Review of a minibinder against triosephosphate isomerase

The binder covered two exposed strand edges, a hydrophobic patch bordered by an arginine-rich helix, and nearby polar loops on triosephosphate isomerase from Candidatus Saccharibacteria. Its second helix lay across the patch, while its second and third strands paired with the target's. All structures and binding effects described here were computed, not measured.

Target sequence: MNKRLIIANWKMNLTINRASLLAHRLSERIAAKHHVEVVLCPSFLALQSLSLQVDHRKIKLGAQDCYWRDEGPYTGEISATQLRGLASYVIVGHSERRHVFSETDKEIRSKVLFSDRISSL

Starting binder, 83 residues: NDEIKKYLRKKLKKQGFEVSDEDFFEQLSILFETMLEFGGKGESPFAPFEDDDDSINISSKDNTFFLDEDDDDDDEYEEIVKL

Structure prediction before any mutation:
């Protein structure tokens, strides 16, 4: 009924090849449990390759951030729209975003509201 | 394995979480242990584990448990949004 999520935030770590190896190791050891989801959150660089690699019954993927617009002139940003099909989850408002990158509560709220709209499509 | 599980139970209890769901704890333990063992220096998404290491954080909200390195800001909370 109520699922438990375990979110592993990999932050700015691992090359794509190393991310693939770790995901493989985890896939060997994790069994699918219907009420417990394991969500790996690699850098954007690894999302597509891991999405093709993992058994989604065992391992879900998440993005570490997203922008609050679906597209447009936002050099460097990635939208929730772009993440559909690659990630099942997105982390919004991580403390490092607030403290290192100065994200405001308003921006974080915009990301939550936008991501919620995309999930309903 | 037993030492890592003792650490996890202690850390979860210190944060006010009673671990009665064995499937959850098994998955958490496997995830934590595998990521920790995976890294030699600079290869793990976690900092090297030390005896009194507080660089690995477990936080929880609404049945969501975050495993995160070097996050010691307890006053802020992130959201996980399903896509």
């Amino acid at each position: 009924m109520n699922k438990r999520l375990i979110i592993a935030n990999w932050k700015m770590n691992l090359t794509i090849n190393r991310a693939s190896l770790l995901a493989h190791r985890l896939s060997e050891r994790i069994a699918a449990k219907h009420h417990v989801e394991v969500v790996l959150c690699p850098s954007f660089l690894a999302l597509q390759s891991l999405s093709l690699q993992v058994d989604h019954r065992k391992i879900k993927l998440g993005a570490q951030d997203c922008y609050w617009r679906d597209e447009g002139p936002y050099t460097g940003e990635i939208s929730a729209t772009q993440l559909r099909g690659l990630a099942s989850y997105v982390i919004v408002g991580h403390s490092e975003r607030r403290h290192v990158f100065s994200e405001t509560d308003k921006e974080i709220r915009s990301k939550v509201l936008f991501s919620d709209r995309i999930s309903s499509l | 394995n037993d030492e890592i599980k003792k650490y996890l139970r202690k850390k979860l209890k210190k944060q006010g979480f009673e671990v009665s769901d064995e499937d959850f704890f098994e998955q958490l333990s496997i995830l934590f242990e595998t990521m920790l063992e995976f890294g030699g220096k600079g290869e793990s998404p976690f900092a090297p584990f030390e005896d009194d290491d507080d660089s690995i954080n477990i936080s929880s909200k609404d049945n969501t448990f975050f495993l995160d390195e070097d996050d010691d800001d307890d006053d802020e909370y992130e959201e996980i949004v399903k896509l």

Each round made two substitutions in the template, the best binder so far, so neither alone could be assigned the outcome.

Round 1, Glu43 to Asp with Ile80 to Leu, was predicted to be harmless. The shorter acid kept the salt bridge to target Arg18. On the third strand, Leu80 still touched target Ile7 and Tyr89 but lost Leu5 and Ile91. The starting design remained the template.

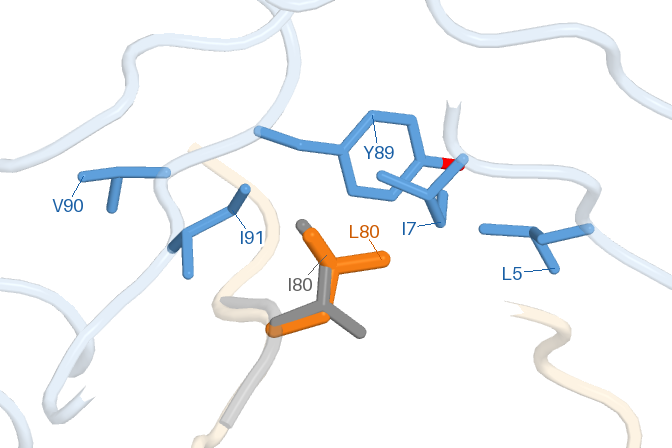
Ile80 to Leu near target Ile7, Tyr89 and Ile91, with the old side chain gray, the new orange and target residues blue. Only one of the repeated predictions is pictured each time, with dashes for its possible hydrogen bonds; a bond that most other predictions lack is treated as absent in the text.

Round 2 changed Phe38 to Ile and Glu69 to Phe, a pair predicted to be helpful. Ile38 retained the helix's contacts with target Arg18, Leu21 and Leu22, adding a backbone hydrogen bond to Arg18. Position 69 left target Lys11, paired with the backbone of Asn9 and lay against Trp10, Asn13 and Leu14, a partly hydrophobic surface that plausibly suited it better than an acid. Both substitutions entered the template.

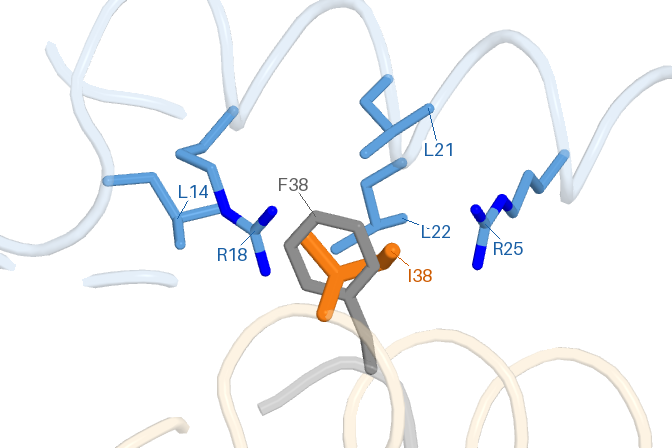
Phe38 to Ile beside target Arg18, Leu21 and Leu22.

In round 3, Phe69 to Met and Glu78 to Asp were predicted to be neutral and were not kept. Met69 reproduced the ring's contacts, suggesting that aromaticity was unnecessary. Asp78 stayed against target Ile91 and His94.

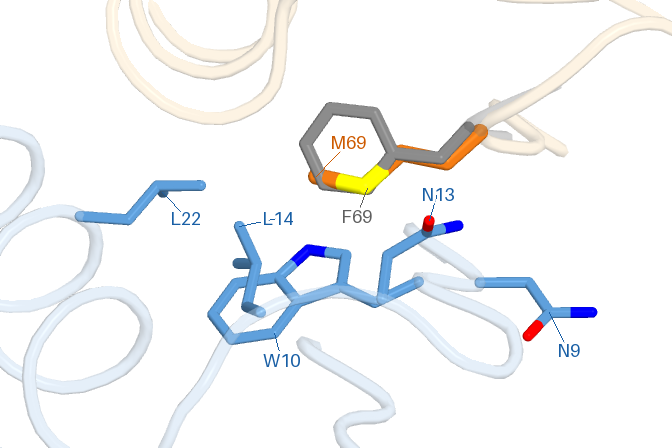
Phe69 to Met near target Trp10, Asn13 and Leu14.

Phe17 to Tyr and Leu31 to Met, in round 4, were predicted to be harmless. Tyr17 gave a loosely engaged loop position a hydrogen bond to target Arg4. Met31 stayed on target Ala8 and Leu26 and also reached Leu40. Despite these additions, the template stood.

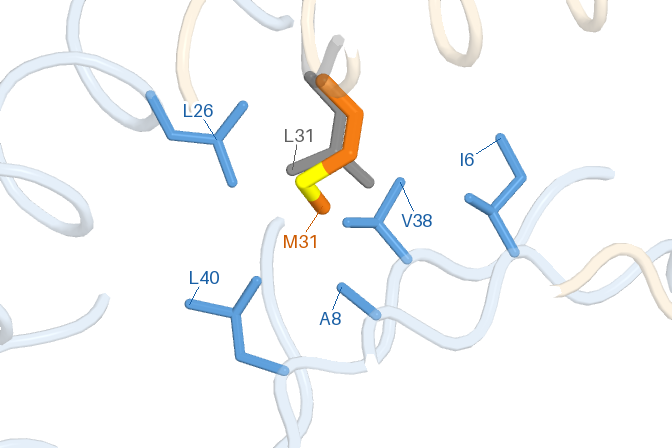
Leu31 to Met among target Ala8, Leu26 and Leu40.

Round 5 tried Asp70 to Ser and Asp72 to Pro, with a neutral prediction that left the template alone. The binder's acidic loop lost a hydrogen bond to target Asn13 but shed a negative charge near target Glu96, effects that may have offset each other.

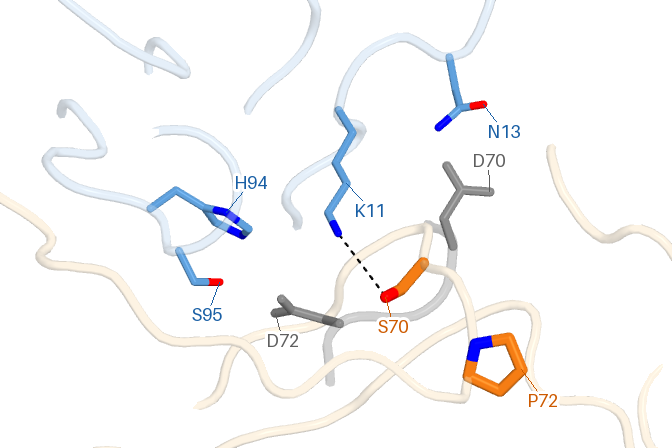
Asp70 to Ser and Asp72 to Pro near target Lys11, Asn13 and His94.

For round 6, Asp70 to Gln with Glu78 to Leu was predicted to be harmless. Gln70 preserved the bond to target Asn13 and added a backbone hydrogen bond to Lys11. Leu78 touched target Ile91 but no longer His94. Neither was retained.

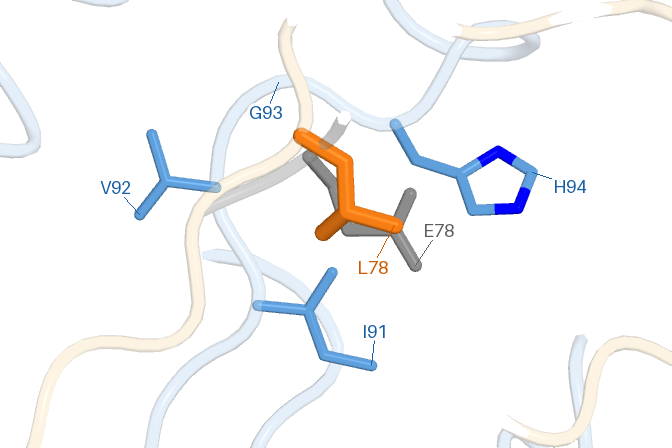
Glu78 to Leu beside target Ile91 and His94.

Round 7 introduced Phe69 to Leu and Asp71 to Pro, which were predicted to be helpful. Leu69 kept the pairing with target Asn9 and contact with Trp10 and Asn13, though not Leu14. Position 71 gave up its backbone hydrogen bond to target Lys11, while binder Asp70 gained one. Proline restricts backbone motion and may have steadied the loop leaving the strand. Both were carried forward.

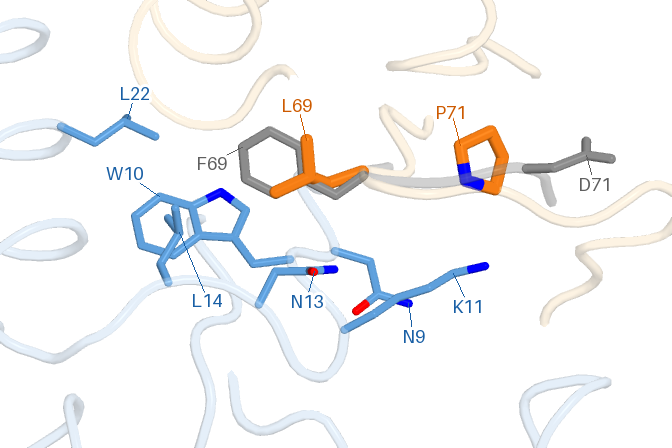
Phe69 to Leu and Asp71 to Pro near target Asn9, Trp10, Lys11 and Asn13.

In round 8, Thr64 to Ile with Leu69 to Phe was predicted to be harmful and was dropped. Ile64 rested on target Leu5 as threonine had. The restored Phe69 still met target Trp10 and Asn13, but its backbone bonded to Lys11 instead of Asn9. Phenylalanine had paired with Asn9 earlier, so its fit probably depended on its surroundings.

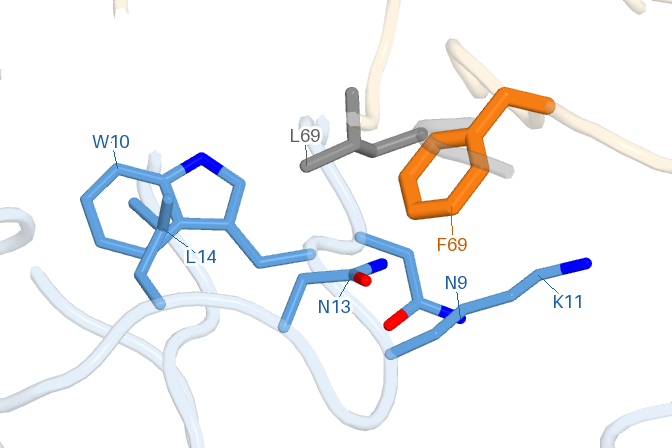
Leu69 to Phe beside target Asn9, Trp10 and Lys11.

Leu69 to Gln and Tyr77 to Asp followed in round 9 and were predicted to be harmful. Gln69 touched target Lys11 and hydrogen-bonded to Asn13, apparently a poor exchange for the Asn9 pairing and Trp10 contact. Loop position 77 only grazed the target in either form. The template was unchanged.

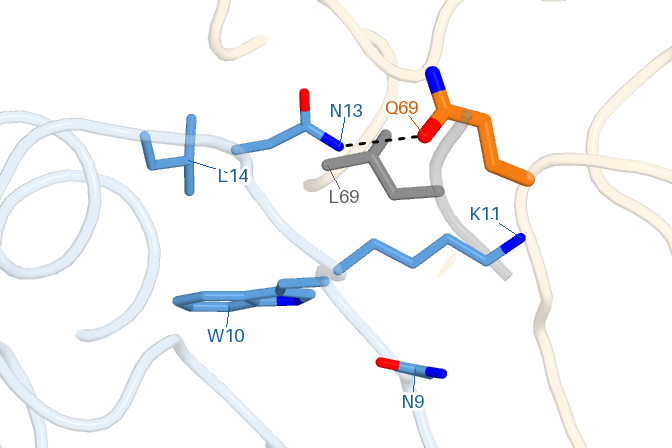
Leu69 to Gln near target Trp10, Lys11 and Asn13.

Round 10 combined Leu67 to Trp with Leu69 to Ile, predicted to be very harmful and discarded. Trp67 remained paired with target Ile7 and Asn9 and reached Ala8. Ile69 lost target Asn9, Trp10 and Asn13, holding only a backbone bond to Lys11. Bulk at 67 or branching near the backbone at 69 may have disturbed the strand's end.

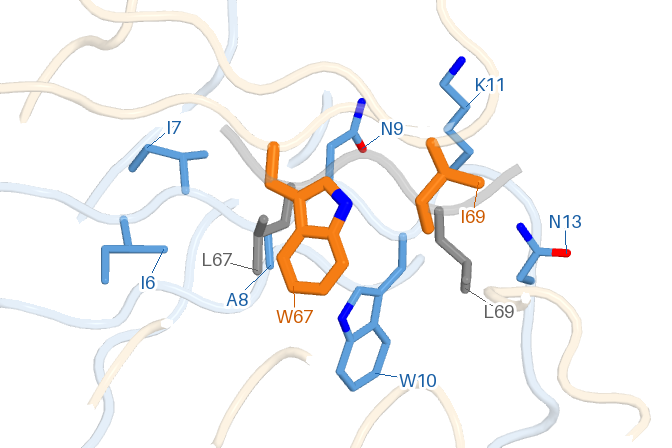
Leu67 to Trp and Leu69 to Ile along target Ile7, Ala8, Asn9 and Trp10.

Round 11, Leu67 to Tyr with Asp74 to Asn, was also predicted to be strongly harmful and was set aside. Tyr67 preserved the strand pairing, and Asn74 made fuller contact with target His99. Binder Gln27 lost target Ile30, but the contacts did not explain so large a setback.

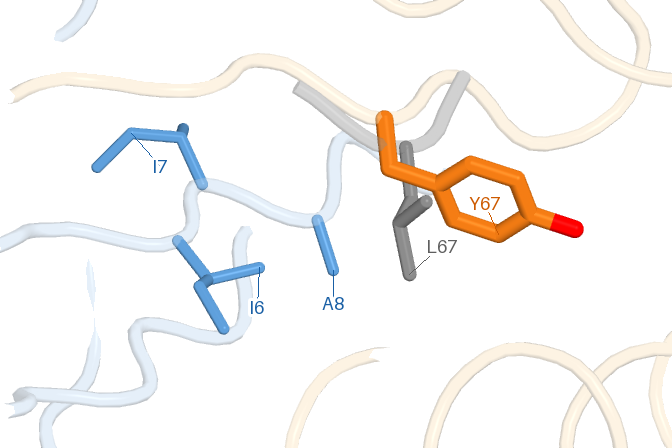
Leu67 to Tyr beside target Ile6, Ile7 and Ala8.

In round 12, Leu31 to Arg and Asp75 to Asn were predicted to be very harmful. Arg31 left target Ala8 and lay among Ile6, Leu26, Ile30, Val38 and Leu40, while binder Thr34 lost its hydrogen bond to target Arg29. Position 75 still only brushed target Ser95. Since methionine had been tolerated at 31, burying a charge was the likely cost. Neither was adopted.

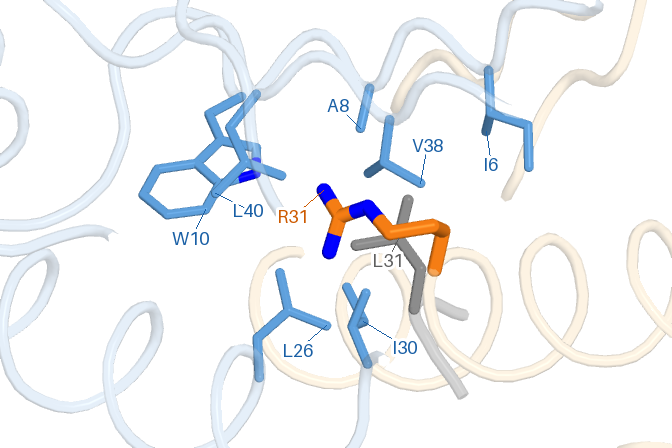
Leu31 to Arg among target Ile6, Leu26, Val38 and Leu40.

Gly39 to Leu and Leu83 to Ile, in round 13, were predicted to be harmless. Leu39 found no lasting partner. The terminal Ile83 kept its backbone pairing with target Ser88 and traded Tyr89 for target Leu83, Ala87 and Ser115. The template stayed.

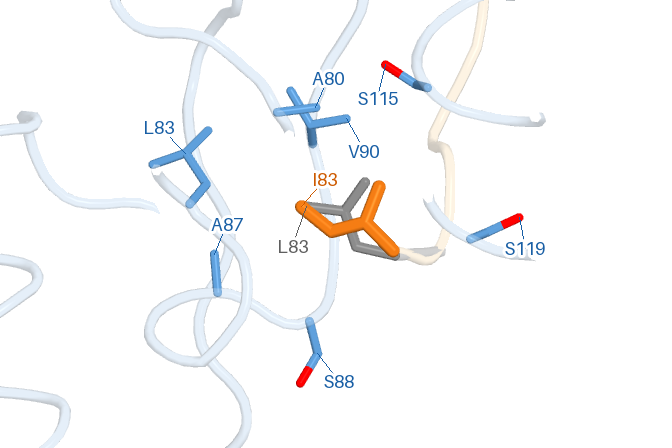
Binder Leu83 to Ile near target Ala87, Ser88 and Val90.

Round 14 changed Thr34 to Asn and Leu67 to Ile, a pair predicted to be harmful and not kept. The more polar Asn34 only skimmed target Leu22 and Leu26 and lost Arg25 and the hydrogen bond to Arg29. Ile67 stayed paired and touched target Ile6, but binder Leu31 and Met35 lost target Ala8, suggesting a less well-seated helix.

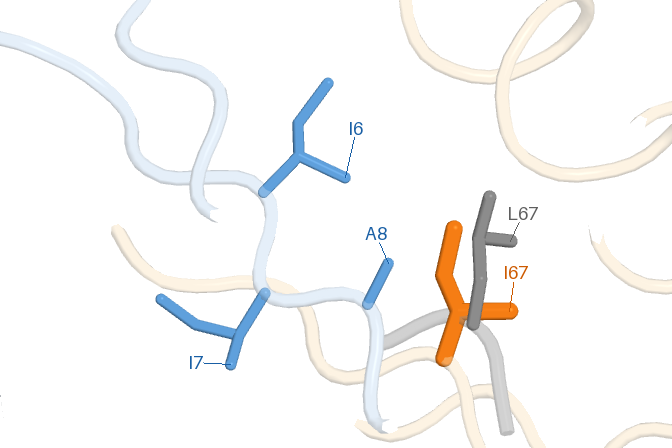
Leu67 to Ile beside target Ile6, Ile7 and Ala8.

For round 15, Asp23 to Met with Leu67 to Lys was predicted to be severely harmful. Met23 touched target Lys33 and His35 but could not form the salt bridge to Lys33. The binder shifted, Lys67 had no stable contact, and binder residues 63 to 65 lost their hold on target Leu5. The new charge may have helped unseat the strand. The template was retained.

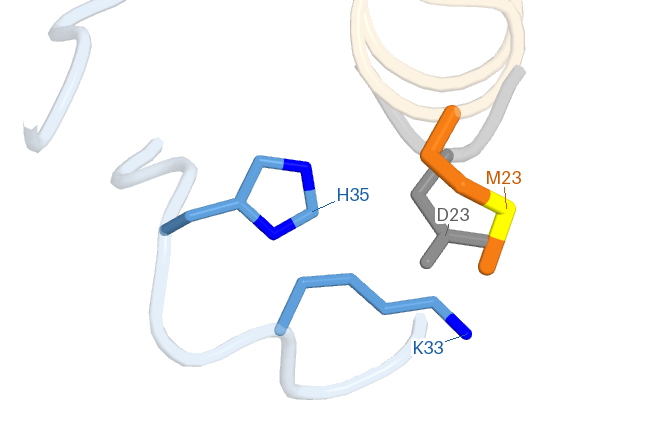
Asp23 to Met near target Lys33 and His35.

Round 16 tried Asp74 to Gln and Leu83 to Ala, predicted to be harmless but not adopted. Gln74 gained a backbone hydrogen bond to target Ser95. Ala83 lost packing against target Ser88, Tyr89 and Val90 yet stayed paired with Ser88, suggesting that the backbone mattered more here.

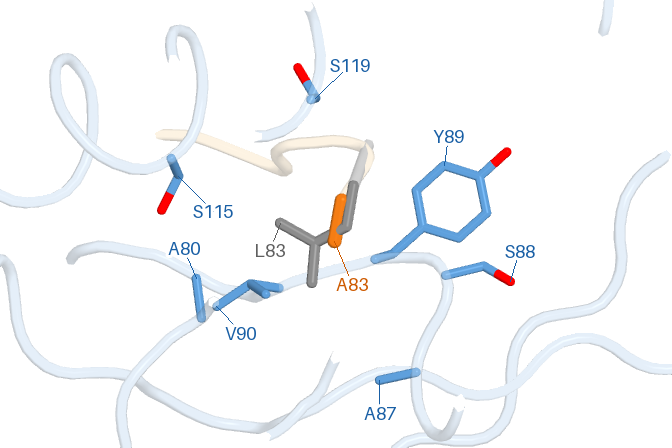
Binder Leu83 to Ala beside target Ser88, Tyr89 and Val90.

In round 17, Leu67 to Phe and Glu78 to Gln were predicted to be very harmful and were dropped. Phe67 remained paired with target Ile7 and Asn9, and Gln78 settled against target Ile91 and His94. These contacts offered no explanation, though the other aromatic replacements pointed toward a poor fit at 67.

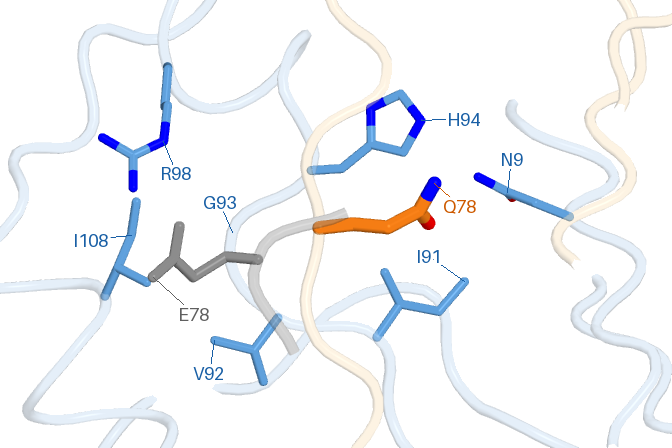
Glu78 to Gln near target Ile91, Val92 and His94.

Phe66 to Leu with Asp72 to Gln, in round 18, was predicted to be neutral, and the template stood. Leu66 covered target Ile7 as the ring had. Gln72 replaced the like-charge approach to target Glu96 with an uncharged contact, without evident benefit.

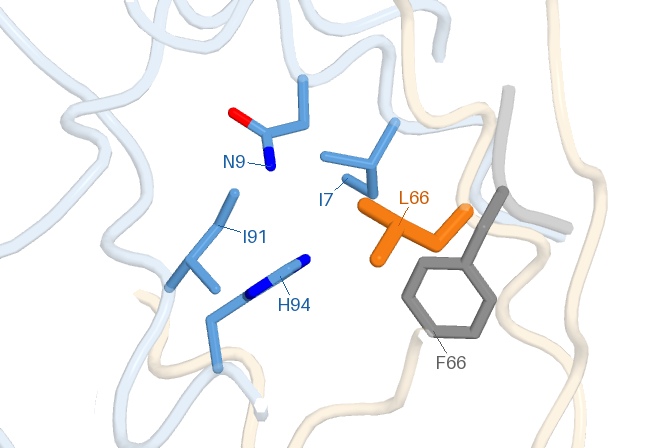
Phe66 to Leu beside target Ile7, Asn9 and Ile91.

Round 19 paired Ile38 to Met with Thr64 to Val and was predicted to be strongly harmful. Met38 kept its contacts and leaned further onto target Arg18, while Val64 touched target Ile7 as well as Leu5. Binder Phe24 lost target Val36, which seemed too little to explain the result. Neither was carried forward.

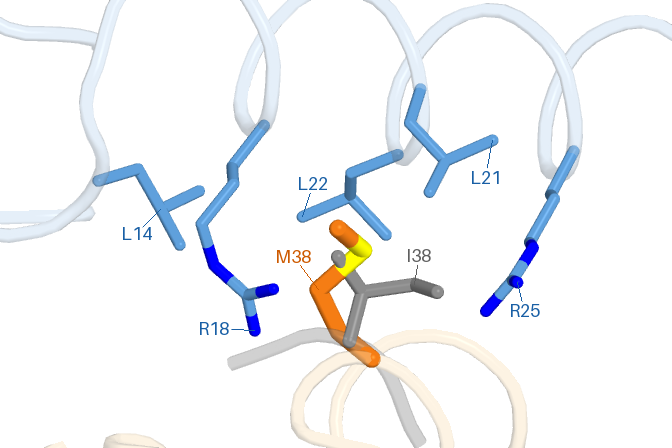
Ile38 to Met near target Arg18, Leu21 and Leu22.

The best design was the template from round 7, differing from the start by Phe38 to Ile, Glu69 to Leu and Asp71 to Pro. Together these were predicted to be very helpful, and the interface was modelled with confidence.

Final binder: NDEIKKYLRKKLKKQGFEVSDEDFFEQLSILFETMLEIGGKGESPFAPFEDDDDSINISSKDNTFFLDLDPDDDDEYEEIVKL

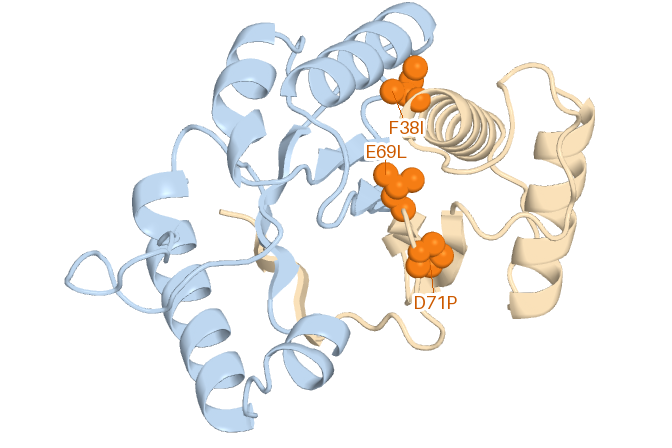
The final complex, with the target pale blue, the binder pale orange and side chains that differ from the start as orange spheres.

The predictions favored backbone pairing along both target edges: binder residues 63, 65, 67 and 69 with target Leu5, Ile7 and Asn9, and binder residues 79, 81 and 83 with target Val92, Val90 and Ser88. They favored leucine at 69, against target Trp10, together with proline at 71. On the binder's helix, they favored leucine or methionine at 31 in the hydrophobic patch, threonine at 34 beside target Arg29, and isoleucine at 38 over target Leu21 and Leu22. Binder acids at 21, 23 and 37 met the basic rim, though their separate value was untested.

The predictions argued most consistently against replacing binder Leu67, since every pair placing an aromatic, isoleucine or lysine there fared worse. They also disfavored pairs that put a charge at 31, asparagine at 34, methionine at 38, isoleucine or valine at 64, or glutamine or isoleucine at 69. Binder positions 66, 70, 72, 80 and 83 appeared more forgiving, and extra contacts alone were no guide to better predicted binding.